Shaping a nanobody against a MarR-type protein from Sphingomonas

Our target was a Sphingomonas protein containing a MarR-type helix-turn-helix domain, and the sequence used may be only part of the full protein. The site was a helical surface around the target's Met120 and Thr121, bordered by loops. All structures and effects here were computed, and none rests on a binding measurement.

The target sequence: MPGYAVYLDVRPEVEEPLWRALSDAAAPATVHELHLATAAHPNAIQHRLSRWVSAGLVTRTEGSPRRFAMTDTTERTPRPPRVDLTGRIAVRRRTAREALWSAMRVLSRHGSFDVPTLQMTAGVSRRSTEEMLNVLHRSGHVRQLARGNSQTGSWSTYRLVRNTGPKAPVVRQQVADGVRRRLVVDGNTGIATDISPAAVSLRRKDTDPAAAGGEG

The starting nanobody: QVQLQESGGGLVQAGGSLRLSCAASGNTSSINAMGWYRQAPGKEREFVAGIIYNGNTFYADSVKGRFTISRDNAKNTVYLQMNSLKPEDTAVYYCAVFLPYNEYTGEPFIYWGQGTQVTVSS

Computed backbone of the complex, before any changes:
Amino acid sequence: MPGYAVYLDVRPEVEEPLWRALSDAAAPATVHELHLATAAHPNAIQHRLSRWVSAGLVTRTEGSPRRFAMTDTTERTPRPPRVDLTGRIAVRRRTAREALWSAMRVLSRHGSFDVPTLQMTAGVSRRSTEEMLNVLHRSGHVRQLARGNSQTGSWSTYRLVRNTGPKAPVVRQQVADGVRRRLVVDGNTGIATDISPAAVSLRRKDTDPAAAGGEG
Amino acid sequence: QVQLQESGGGLVQAGGSLRLSCAASGNTSSINAMGWYRQAPGKEREFVAGIIYNGNTFYADSVKGRFTISRDNAKNTVYLQMNSLKPEDTAVYYCAVFLPYNEYTGEPFIYWGQGTQVTVSS
């Protein structure tokens, strides 16, 4: 499981109805009232509420029985945030590769993308963006649709053409019999593509028209 | 959720200047980047300029040297100073803000402004 802290058992069939019941409640609710609204077992409700209280998403009012409400600052999203074993909102550690893959999938739903848009969407460095784009172009996951033109000022455009699923491909080095190979392993299919032989690499001019200018 | 307030568009003579602004409000703590795109009639929306959290900027070559993007981090506001305007700069200009990771879905979000018309007459 890439980039995860250990999570408690996530049960969407409990968490989503419970979160909605809290979002819709006109007043702080007891576990029993939430049980009636969701049909979820009271123990499961108590466990989820305890995590959300620890994460600051829900306030608990002491009493007999205790009552629960979303904290005033909690955004009323359709799904609850994930909460880790310590009761904190889980910030899943994302590699730049994972962020870029997710961004490419989103952007390719609407056609093509350019480097600045991919970088801004993924929230990662320029170097990471260019490196991942080069790797995925060599593996056949990404295709260049249009070459940038420094005379017209257009950026090269790309599309994710092998959108195999939510898991980002990983790059592995393999050394066997003194031969070093670079493999791109598709995270969804498990198929490895050898990118060690020279494919046409993306040039800096193709990913950054400003950097391609020879004359100042 | 993020709300965007765009301003600064209008009609201007060729060679003139305009300054666009876009203020982001709401849940702004996770905004990584802000930018400007434009769409002329009958054309696809195209990238104009962007600025990321570390201050690095990006420009379409067609506007480089004439347009300057800047950001006020305290106000979560992005500006586009447009100088030496040309009739081909006529378009609806859209502000975009980029959230690189939605904790709930794992997917990035892009919020778009409603757009502001910039018309450059010859």
């Amino acid at each position: 499981m890439p980039g995860y802290a250990v999570y408690l058992d996530v049960r969407p069939e409990v968490e989503e109805p419970l979160w909605r019941a809290l979002s819709d409640a006109a007043a702080p609710a007891t576990v029993h009232e939430l049980h009636l609204a969701t049909a979820a077992h009271p123990n499961a409700i108590q466990h989820r509420l305890s995590r959300w209280v620890s994460a600051g998403l829900v306030t608990r009012t002491e009493g007999s029985p205790r009552r629960f409400a979303m904290t005033d600052t909690t955004e009323r999203t359709p799904r609850p945030p994930r909460v880790d074993l310590t009761g904190r909102i889980a910030v899943r550690r994302r590699t730049a590769r994972e962020a870029l893959w997710s961004a490419m999938r989103v952007l390719s739903r609407h056609g093509s993308f350019d480097v600045p848009t991919l970088q801004m969407t993924a929230g990662v460095s320029r170097r990471s963006t260019e490196e991942m784009l080069n790797v995925l172009h060599r593996s056949g996951h990404v295709r260049q649709l249009a070459r940038g033109n420094s005379q017209t000022g257009s950026w090269s455009t790309y599309r994710l053409v092998r959108n195999t699923g939510p898991k980002a491909p990983v790059v592995r080095q393999q050394v066997a019999d003194g031969v070093r190979r670079r493999l791109v392993v598709d995270g969804n299919t498990g198929i490895a593509t050898d990118i060690s032989p020279a494919a046409v690499s993306l040039r800096r001019k193709d990913t950054d028209p400003a950097a391609a200018g020879g004359e100042g | 959720q993020v709300q965007l307030q765009e301003s600064g568009g209008g009609l201007v003579q060729a060679g003139g200047s305009l300054r666009l602004s876009c203020a982001a409000s709401g849940n702004t703590s996770s905004i990584n980047a802000m930018g400007w795109y434009r769409q002329a009639p009958g054309k696809e929306r195209e990238f104009v300029a962007g600025i990321i959290y570390n201050g690095n900027t990006f420009y379409a070559d067609s506007v480089k040297g004439r347009f300057t993007i800047s950001r006020d981090n305290a106000k979560n506001t992005v500006y586009l100073q447009m100088n030496s305007l040309k009739p081909e700069d006529t378009a609806v200009y859209y502000c975009a803000v980029f959230l690189p990771y939605n904790e709930y879905t794992g997917e990035p979000f892009i919020y778009w402004g409603q757009g502001t018309q910039v018309t450059v007459s010859s």

Numbering runs sequentially along each chain, with no antibody scheme. At the start, the nanobody's Ala33, Phe47 and Phe98 surrounded the target's Met120, while its Tyr37 hydrogen-bonded to the target's Thr117. From CDR3, Pro108 rested on the target's helices and Glu107 formed a salt bridge with the target's Arg109. Each mutant was made from, and compared with, the best design so far, which we will call the working design.

We began with phenylalanine 98 to leucine and proline 108 to glutamate, both in CDR3. The pair was predicted to impair binding severely. Phe98 had lain against the target's Met120 and Thr121, and Pro108 against its Ser102, Ala103, Val106 and Thr121. The mutant had no reliable placement. Losing a ring and putting a charge on a fairly nonpolar patch could each have been costly.

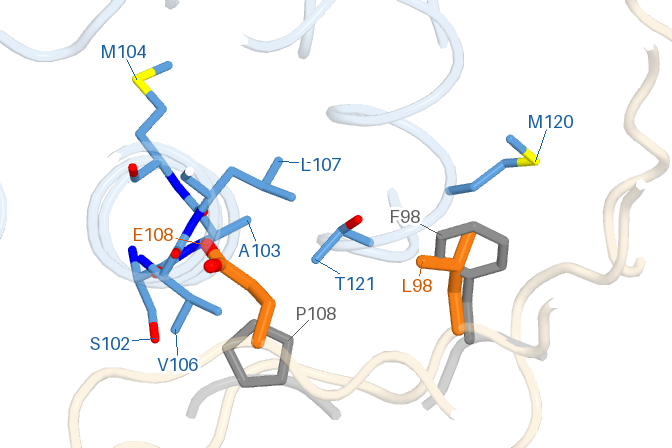
Phenylalanine 98 to leucine and proline 108 to glutamate, overlaid on the earlier pose near the target's Val106, Met120 and Thr121, with old side chains gray, new ones orange and target residues blue. Only one of the repeated predictions is pictured each time, with dashes for its possible hydrogen bonds; a bond that most other predictions lack is treated as absent in the text.

Next came phenylalanine 58 to leucine, in CDR2, with proline 108 to leucine. These too were predicted to impair binding greatly. Phe58 had touched the target's Pro116 and Gln119, and Pro108 had sat on the patch around its Val106. No convincing complex emerged, so keeping both positions hydrophobic was apparently not enough.

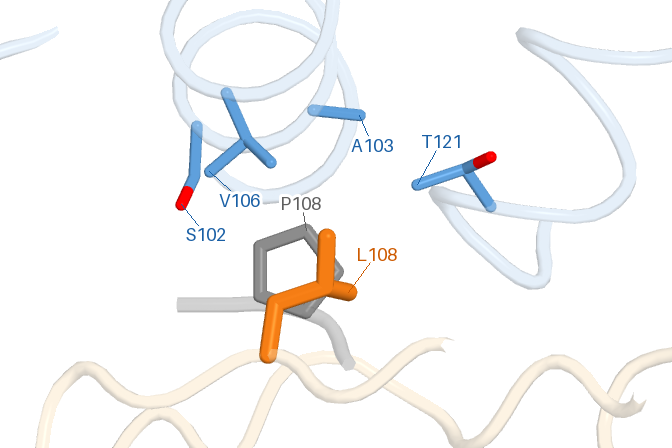
Proline 108 to leucine, overlaid on the earlier pose by the target's Ser102, Ala103, Val106 and Thr121.

Proline 100 to glycine with isoleucine 110 to arginine, both in CDR3, was predicted to impair binding heavily. Pro100 had only grazed the target's Arg94, Thr121 and Ala122, and Ile110 its Leu107 and Thr121, yet the mutant could not be placed with confidence. Glycine may have loosened the loop, or arginine may have been unwelcome near the helices.

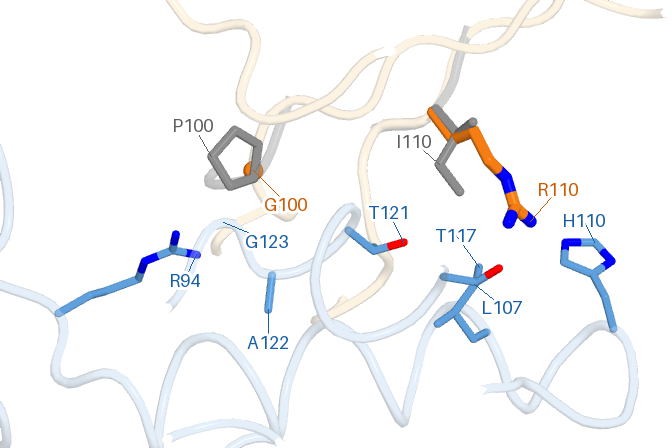
Proline 100 to glycine and isoleucine 110 to arginine, overlaid on the earlier pose near the target's Arg94, Leu107 and Thr121.

Phenylalanine 58 to aspartate was predicted to improve binding. Where the ring had leaned on the target's Pro116 and Gln119, the carboxylate formed a salt bridge with its Arg126. Pairing with that positive charge seemed worth more than the aromatic contact, and this mutant became the working design.

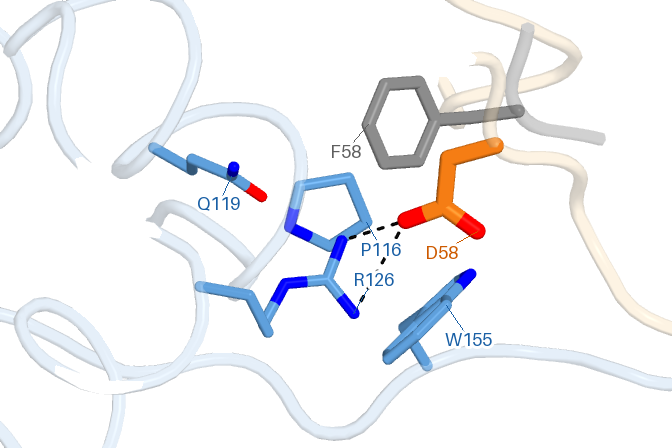
Phenylalanine 58 to aspartate, with the target's Pro116, Gln119, Arg126 and Trp155.

For glycine 50 to leucine, in CDR2, the prediction was sharply impaired binding. The glycine had sat just within reach of the target's Met120, and with leucine no dependable pose was found. There was probably no room for a bulky side chain.

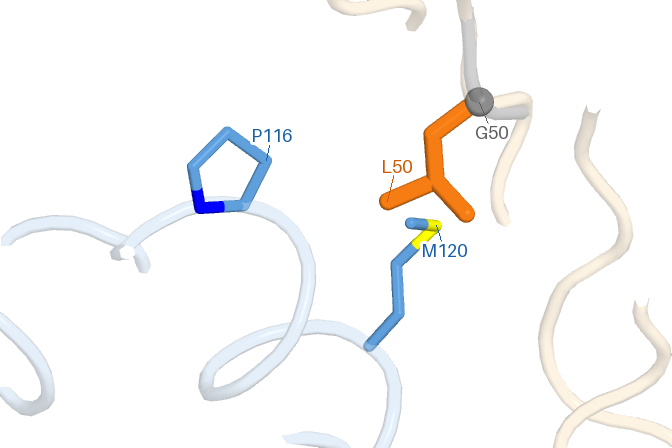
Glycine 50 to leucine, overlaid on the earlier pose beside the target's Pro116 and Met120.

Alanine 33 to methionine, in CDR1, was combined with proline 108 to threonine, and binding was predicted to be badly impaired. Ala33 had nestled against the target's Met120, and Pro108 against the patch including its Ala103 and Val106. This mutant also lacked a credible pose. Crowding at the methionine and loss of the proline ring were both plausible causes.

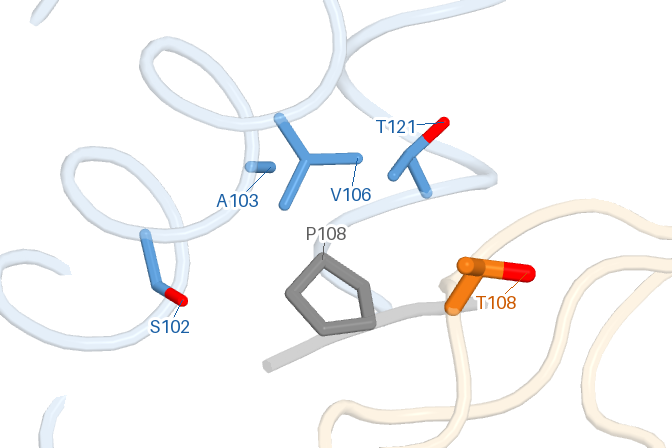
Proline 108 to threonine, overlaid on the earlier pose by the target's Ser102, Ala103, Val106 and Thr121.

Tyrosine 59 to aspartate in CDR2, with proline 100 to valine in CDR3, was predicted to impair binding. Tyr59 had brushed the target's Trp155, whereas the aspartate held no lasting contact. Pro100, which in the working design lay on the target's Gly123, gave way to a valine that only skimmed its Arg93, and the nanobody shifted. Either mutation could have been responsible.

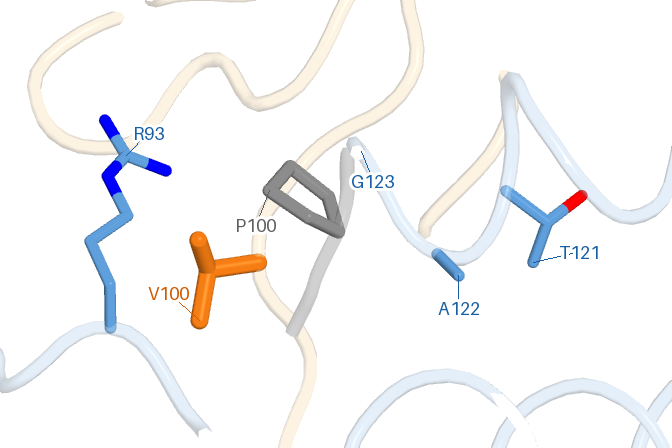
Proline 100 to valine, with the target's Arg93, Thr121, Ala122 and Gly123.

Isoleucine 110 to leucine was predicted to impair binding markedly. The isoleucine now rested on the target's Thr121, and leucine did not maintain that contact. The two side chains are isomers, so the position seemed to depend on shape, perhaps on isoleucine's branch close to the backbone.

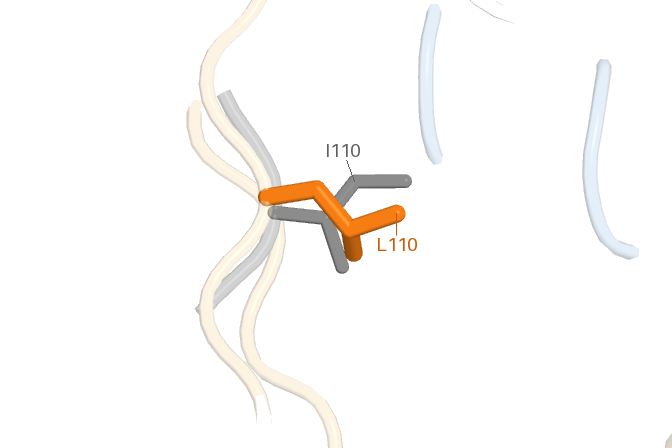
Isoleucine 110 to leucine, with the old binder overlaid on the new pose and no target residue near enough to draw.

Threonine 105 to lysine, in CDR3, was predicted to leave binding essentially unchanged. The threonine had no stable partner, and the lysine merely brushed the target's Pro78. The position appeared peripheral, and we kept the threonine.

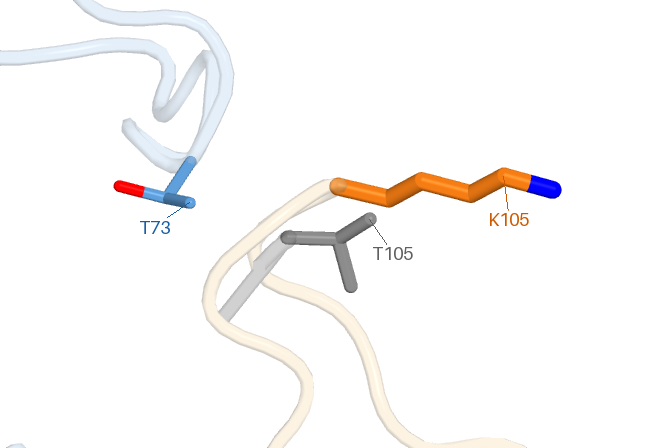
Threonine 105 to lysine, with the target's Thr73.

With phenylalanine 98 to valine, binding was predicted to be strongly impaired. Valine still met the target's Thr121 but no longer reached its Met120, and the pose moved. The nanobody gained contacts from Ile52 to the target's Gly123 and from Tyr101 to the target's Arg94. However, its Tyr37 and Asp61 lost their packing on the target's Thr117 and Gly153, and its Glu107 lost the salt bridge. The larger ring had probably been setting the position of the whole nanobody.

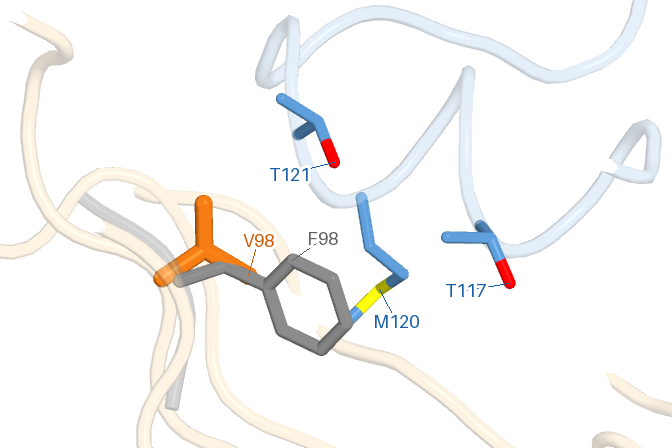
Phenylalanine 98 to valine, with the target's Thr117, Met120 and Thr121.

Glutamate 103 to isoleucine and proline 108 to glutamate, both in CDR3, were together predicted to impair binding severely. Position 103 went from no regular contact to a faint one with the target's Arg94. Glu108 retained only a trace of the proline's contacts, at the target's Val106, and the nanobody moved, bringing its Asn32 onto the target's Gly123. The lost packing made position 108 the likelier cause, though it was not isolated here.

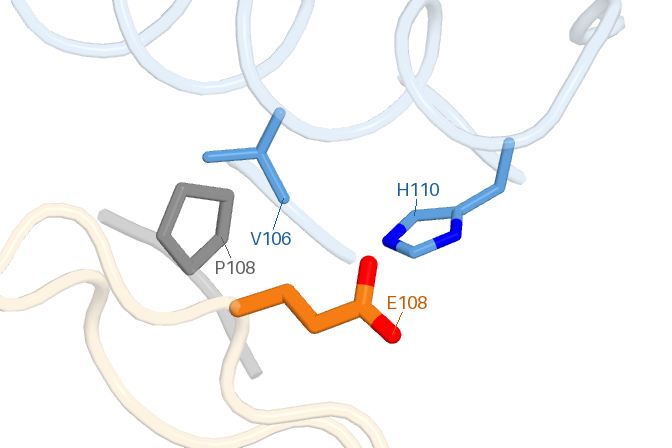
Proline 108 to glutamate, with the old binder overlaid on the new pose near the target's Val106 and His110.

Tyrosine 104 to phenylalanine, in CDR3, made no real difference to predicted binding. The tyrosine had no persistent contact in the working design, while the phenylalanine lay against the target's Thr77. The hydroxyl seemed dispensable, but the new contact brought no evident gain, so tyrosine stayed.

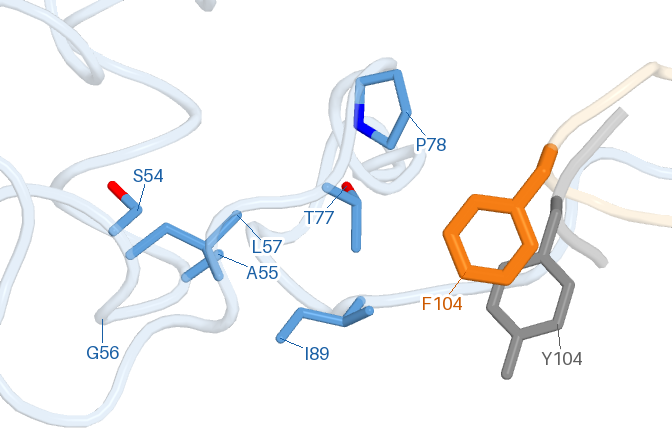
Tyrosine 104 to phenylalanine, near the target's Leu57, Thr77, Pro78 and Ile89.

Phenylalanine 98 to tyrosine was predicted to impair binding greatly. The ring still covered the target's Met120 and Thr121, but the nanobody was displaced. Its Asn32 gained a hydrogen bond to the backbone of the target's Thr121, and its Ile52 reached the target's Gly123 and Val124. Meanwhile its Tyr37, Asp61 and Pro108 lost packing on the target's Thr117, Gly153 and Ser102, respectively. With valine also faring poorly, the site seemed to need a close fit that even an added hydroxyl disturbed.

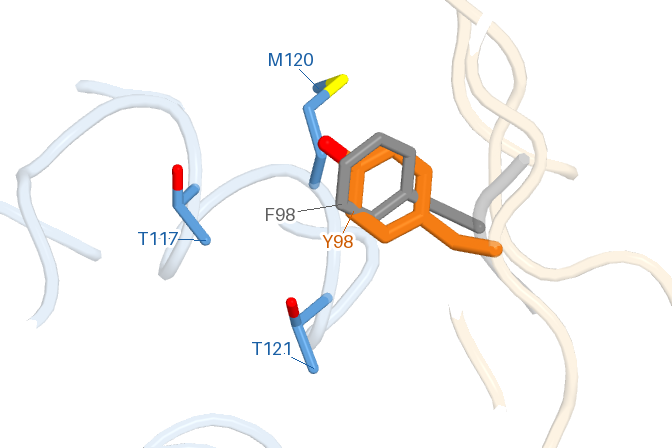
Phenylalanine 98 to tyrosine, with the target's Thr117, Met120 and Thr121.

Asparagine 102 to serine with glutamate 103 to proline, in CDR3, was predicted to improve binding. Neither original residue had held a steady contact, nor did the serine. The proline, however, packed against the target's Ile89 and made a backbone-to-backbone hydrogen bond with its Arg82. As the pose adjusted, the nanobody's Tyr101 settled on the target's Arg92 and its Tyr104 on the target's Glu75. Proline may have stiffened CDR3 in a shape suited to these loops, although the serine's share was unknown. Both mutations entered the working design.

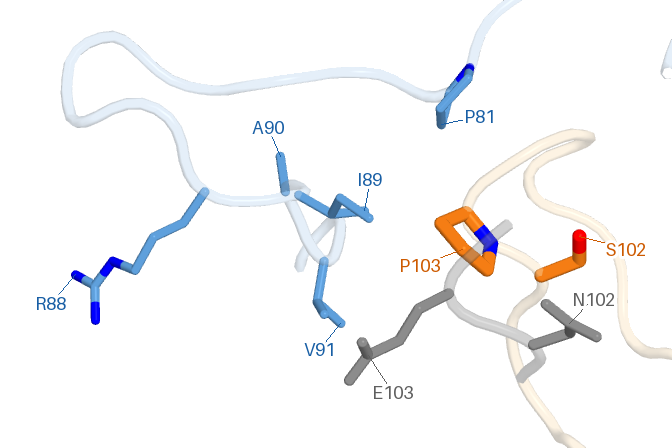
Asparagine 102 to serine and glutamate 103 to proline, near the target's Pro81, Ile89 and Val91.

Proline 108 to asparagine, on its own, was predicted to impair binding heavily. Asparagine still touched the target's Thr121 and hydrogen-bonded to its backbone and to the target's Ser102, but gave up the proline's packing on Ser102 and Ala103. The pose shifted. The nanobody's Asn32 traded its hydrogen bond to the target's Met120 backbone for contact with Gly123, and its Tyr101 and Tyr104 lost their newly gained contacts. New hydrogen bonds apparently could not replace the proline's compact, rigid ring.

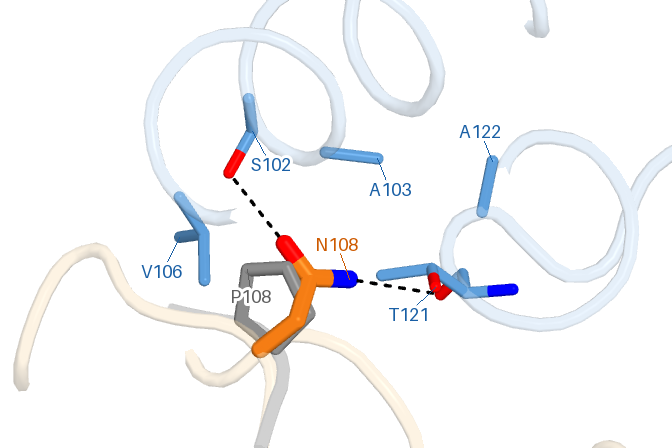
Proline 108 to asparagine, with the old binder overlaid on the new pose near the target's Ser102, Ala103 and Thr121.

Glycine 50 to arginine was predicted to impair binding drastically. The glycine's light contact with the target's Met120 gave way to a complex with no trustworthy pose. Since leucine had done the same, size was a more likely problem than charge.

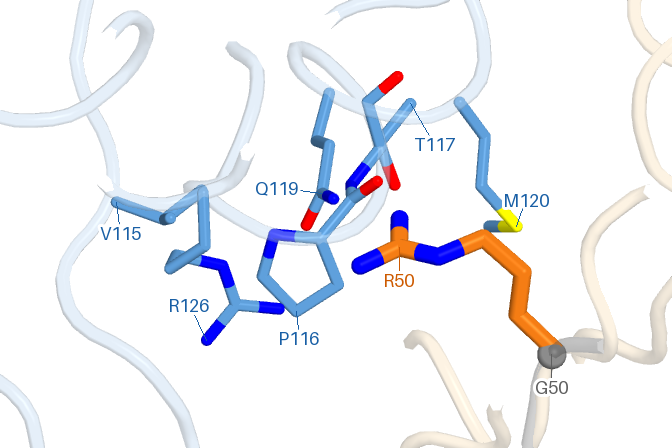
Glycine 50 to arginine, overlaid on the earlier pose near the target's Pro116, Met120 and Arg126.

Serine 30 to asparagine in CDR1 was paired with tyrosine 104 to alanine, and the prediction was impaired binding. Position 30 went from no consistent contact to grazing the target's Arg88 and Ile89. Tyr104 had by now spread across the target's Glu75, Thr77 and Pro81, whereas alanine scarcely reached Glu75, and the nanobody's Tyr101 came off the target's Arg92. Losing the ring was a reasonable explanation, though the asparagine may have contributed.

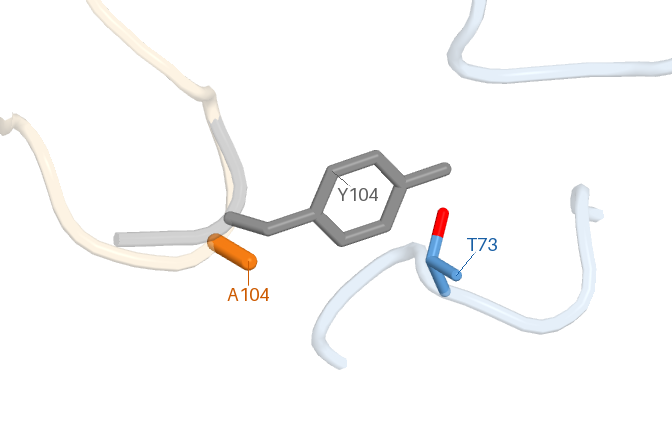
Tyrosine 104 to alanine, with the old binder overlaid on the new pose near the target's Thr73.

Proline 100 to methionine was predicted to have little effect on binding. The proline had touched the target's Gly123 and made a backbone hydrogen bond to its Arg94, while methionine lay along its Val91 and Arg93. In the shifted pose, the nanobody's Asn32 hydrogen-bonded to the target's Arg93 and the backbones of Thr121 and Ala122, in place of Met120. Its Tyr37 and Tyr101 lost packing on the target's Thr117 and Arg92. Gains and losses seemed to cancel, and the proline remained.

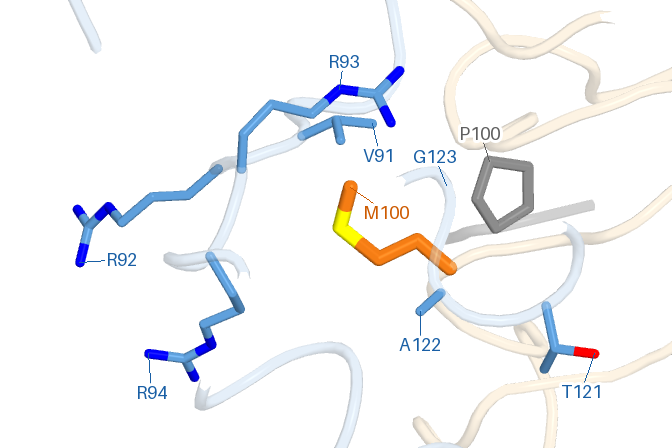
Proline 100 to methionine, with the target's Val91, Arg93, Arg94 and Gly123.

The best design overall therefore carried phenylalanine 58 to aspartate, asparagine 102 to serine and glutamate 103 to proline. It was predicted to bind far better than the starting nanobody, with moderate confidence in the modelled interface.

Its sequence: QVQLQESGGGLVQAGGSLRLSCAASGNTSSINAMGWYRQAPGKEREFVAGIIYNGNTDYADSVKGRFTISRDNAKNTVYLQMNSLKPEDTAVYYCAVFLPYSPYTGEPFIYWGQGTQVTVSS

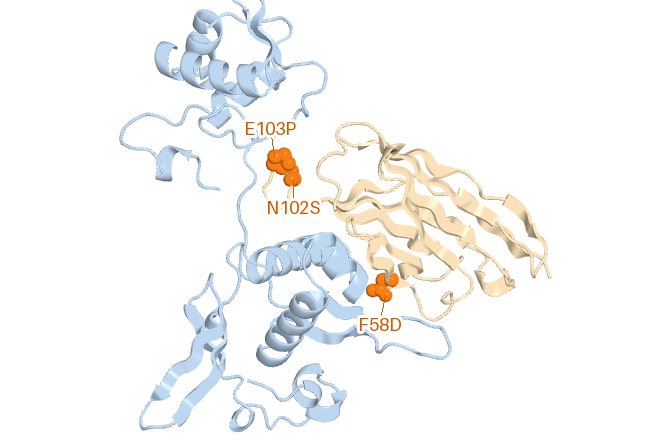
The final complex, with the target pale blue, the nanobody pale orange and the side chains that differ from the start as orange spheres.

So what did this target want from a binder? The predictions favored a closely fitted core around the target's Met120 and Thr121. On the nanobody, that meant phenylalanine at 98, proline at 108, isoleucine at 110 and glycine at 50, with Asn32, Ala33, Tyr37 and Phe47 making the neighboring contacts. Around that core, they favored aspartate at 58 facing the target's Arg126, alongside the existing salt bridge from Glu107 to the target's Arg109. Toward the target's loops, they favored serine 102 and proline 103 as a pair, and probably an aromatic ring at 104. The nanobody's position 105 tolerated lysine and position 100 tolerated methionine, neither with a gain. The changes to avoid were bulk at 50, replacement of proline 108, and even conservative substitutions at 98 or 110, where new contacts, when they appeared at all, did not make up for the lost fit.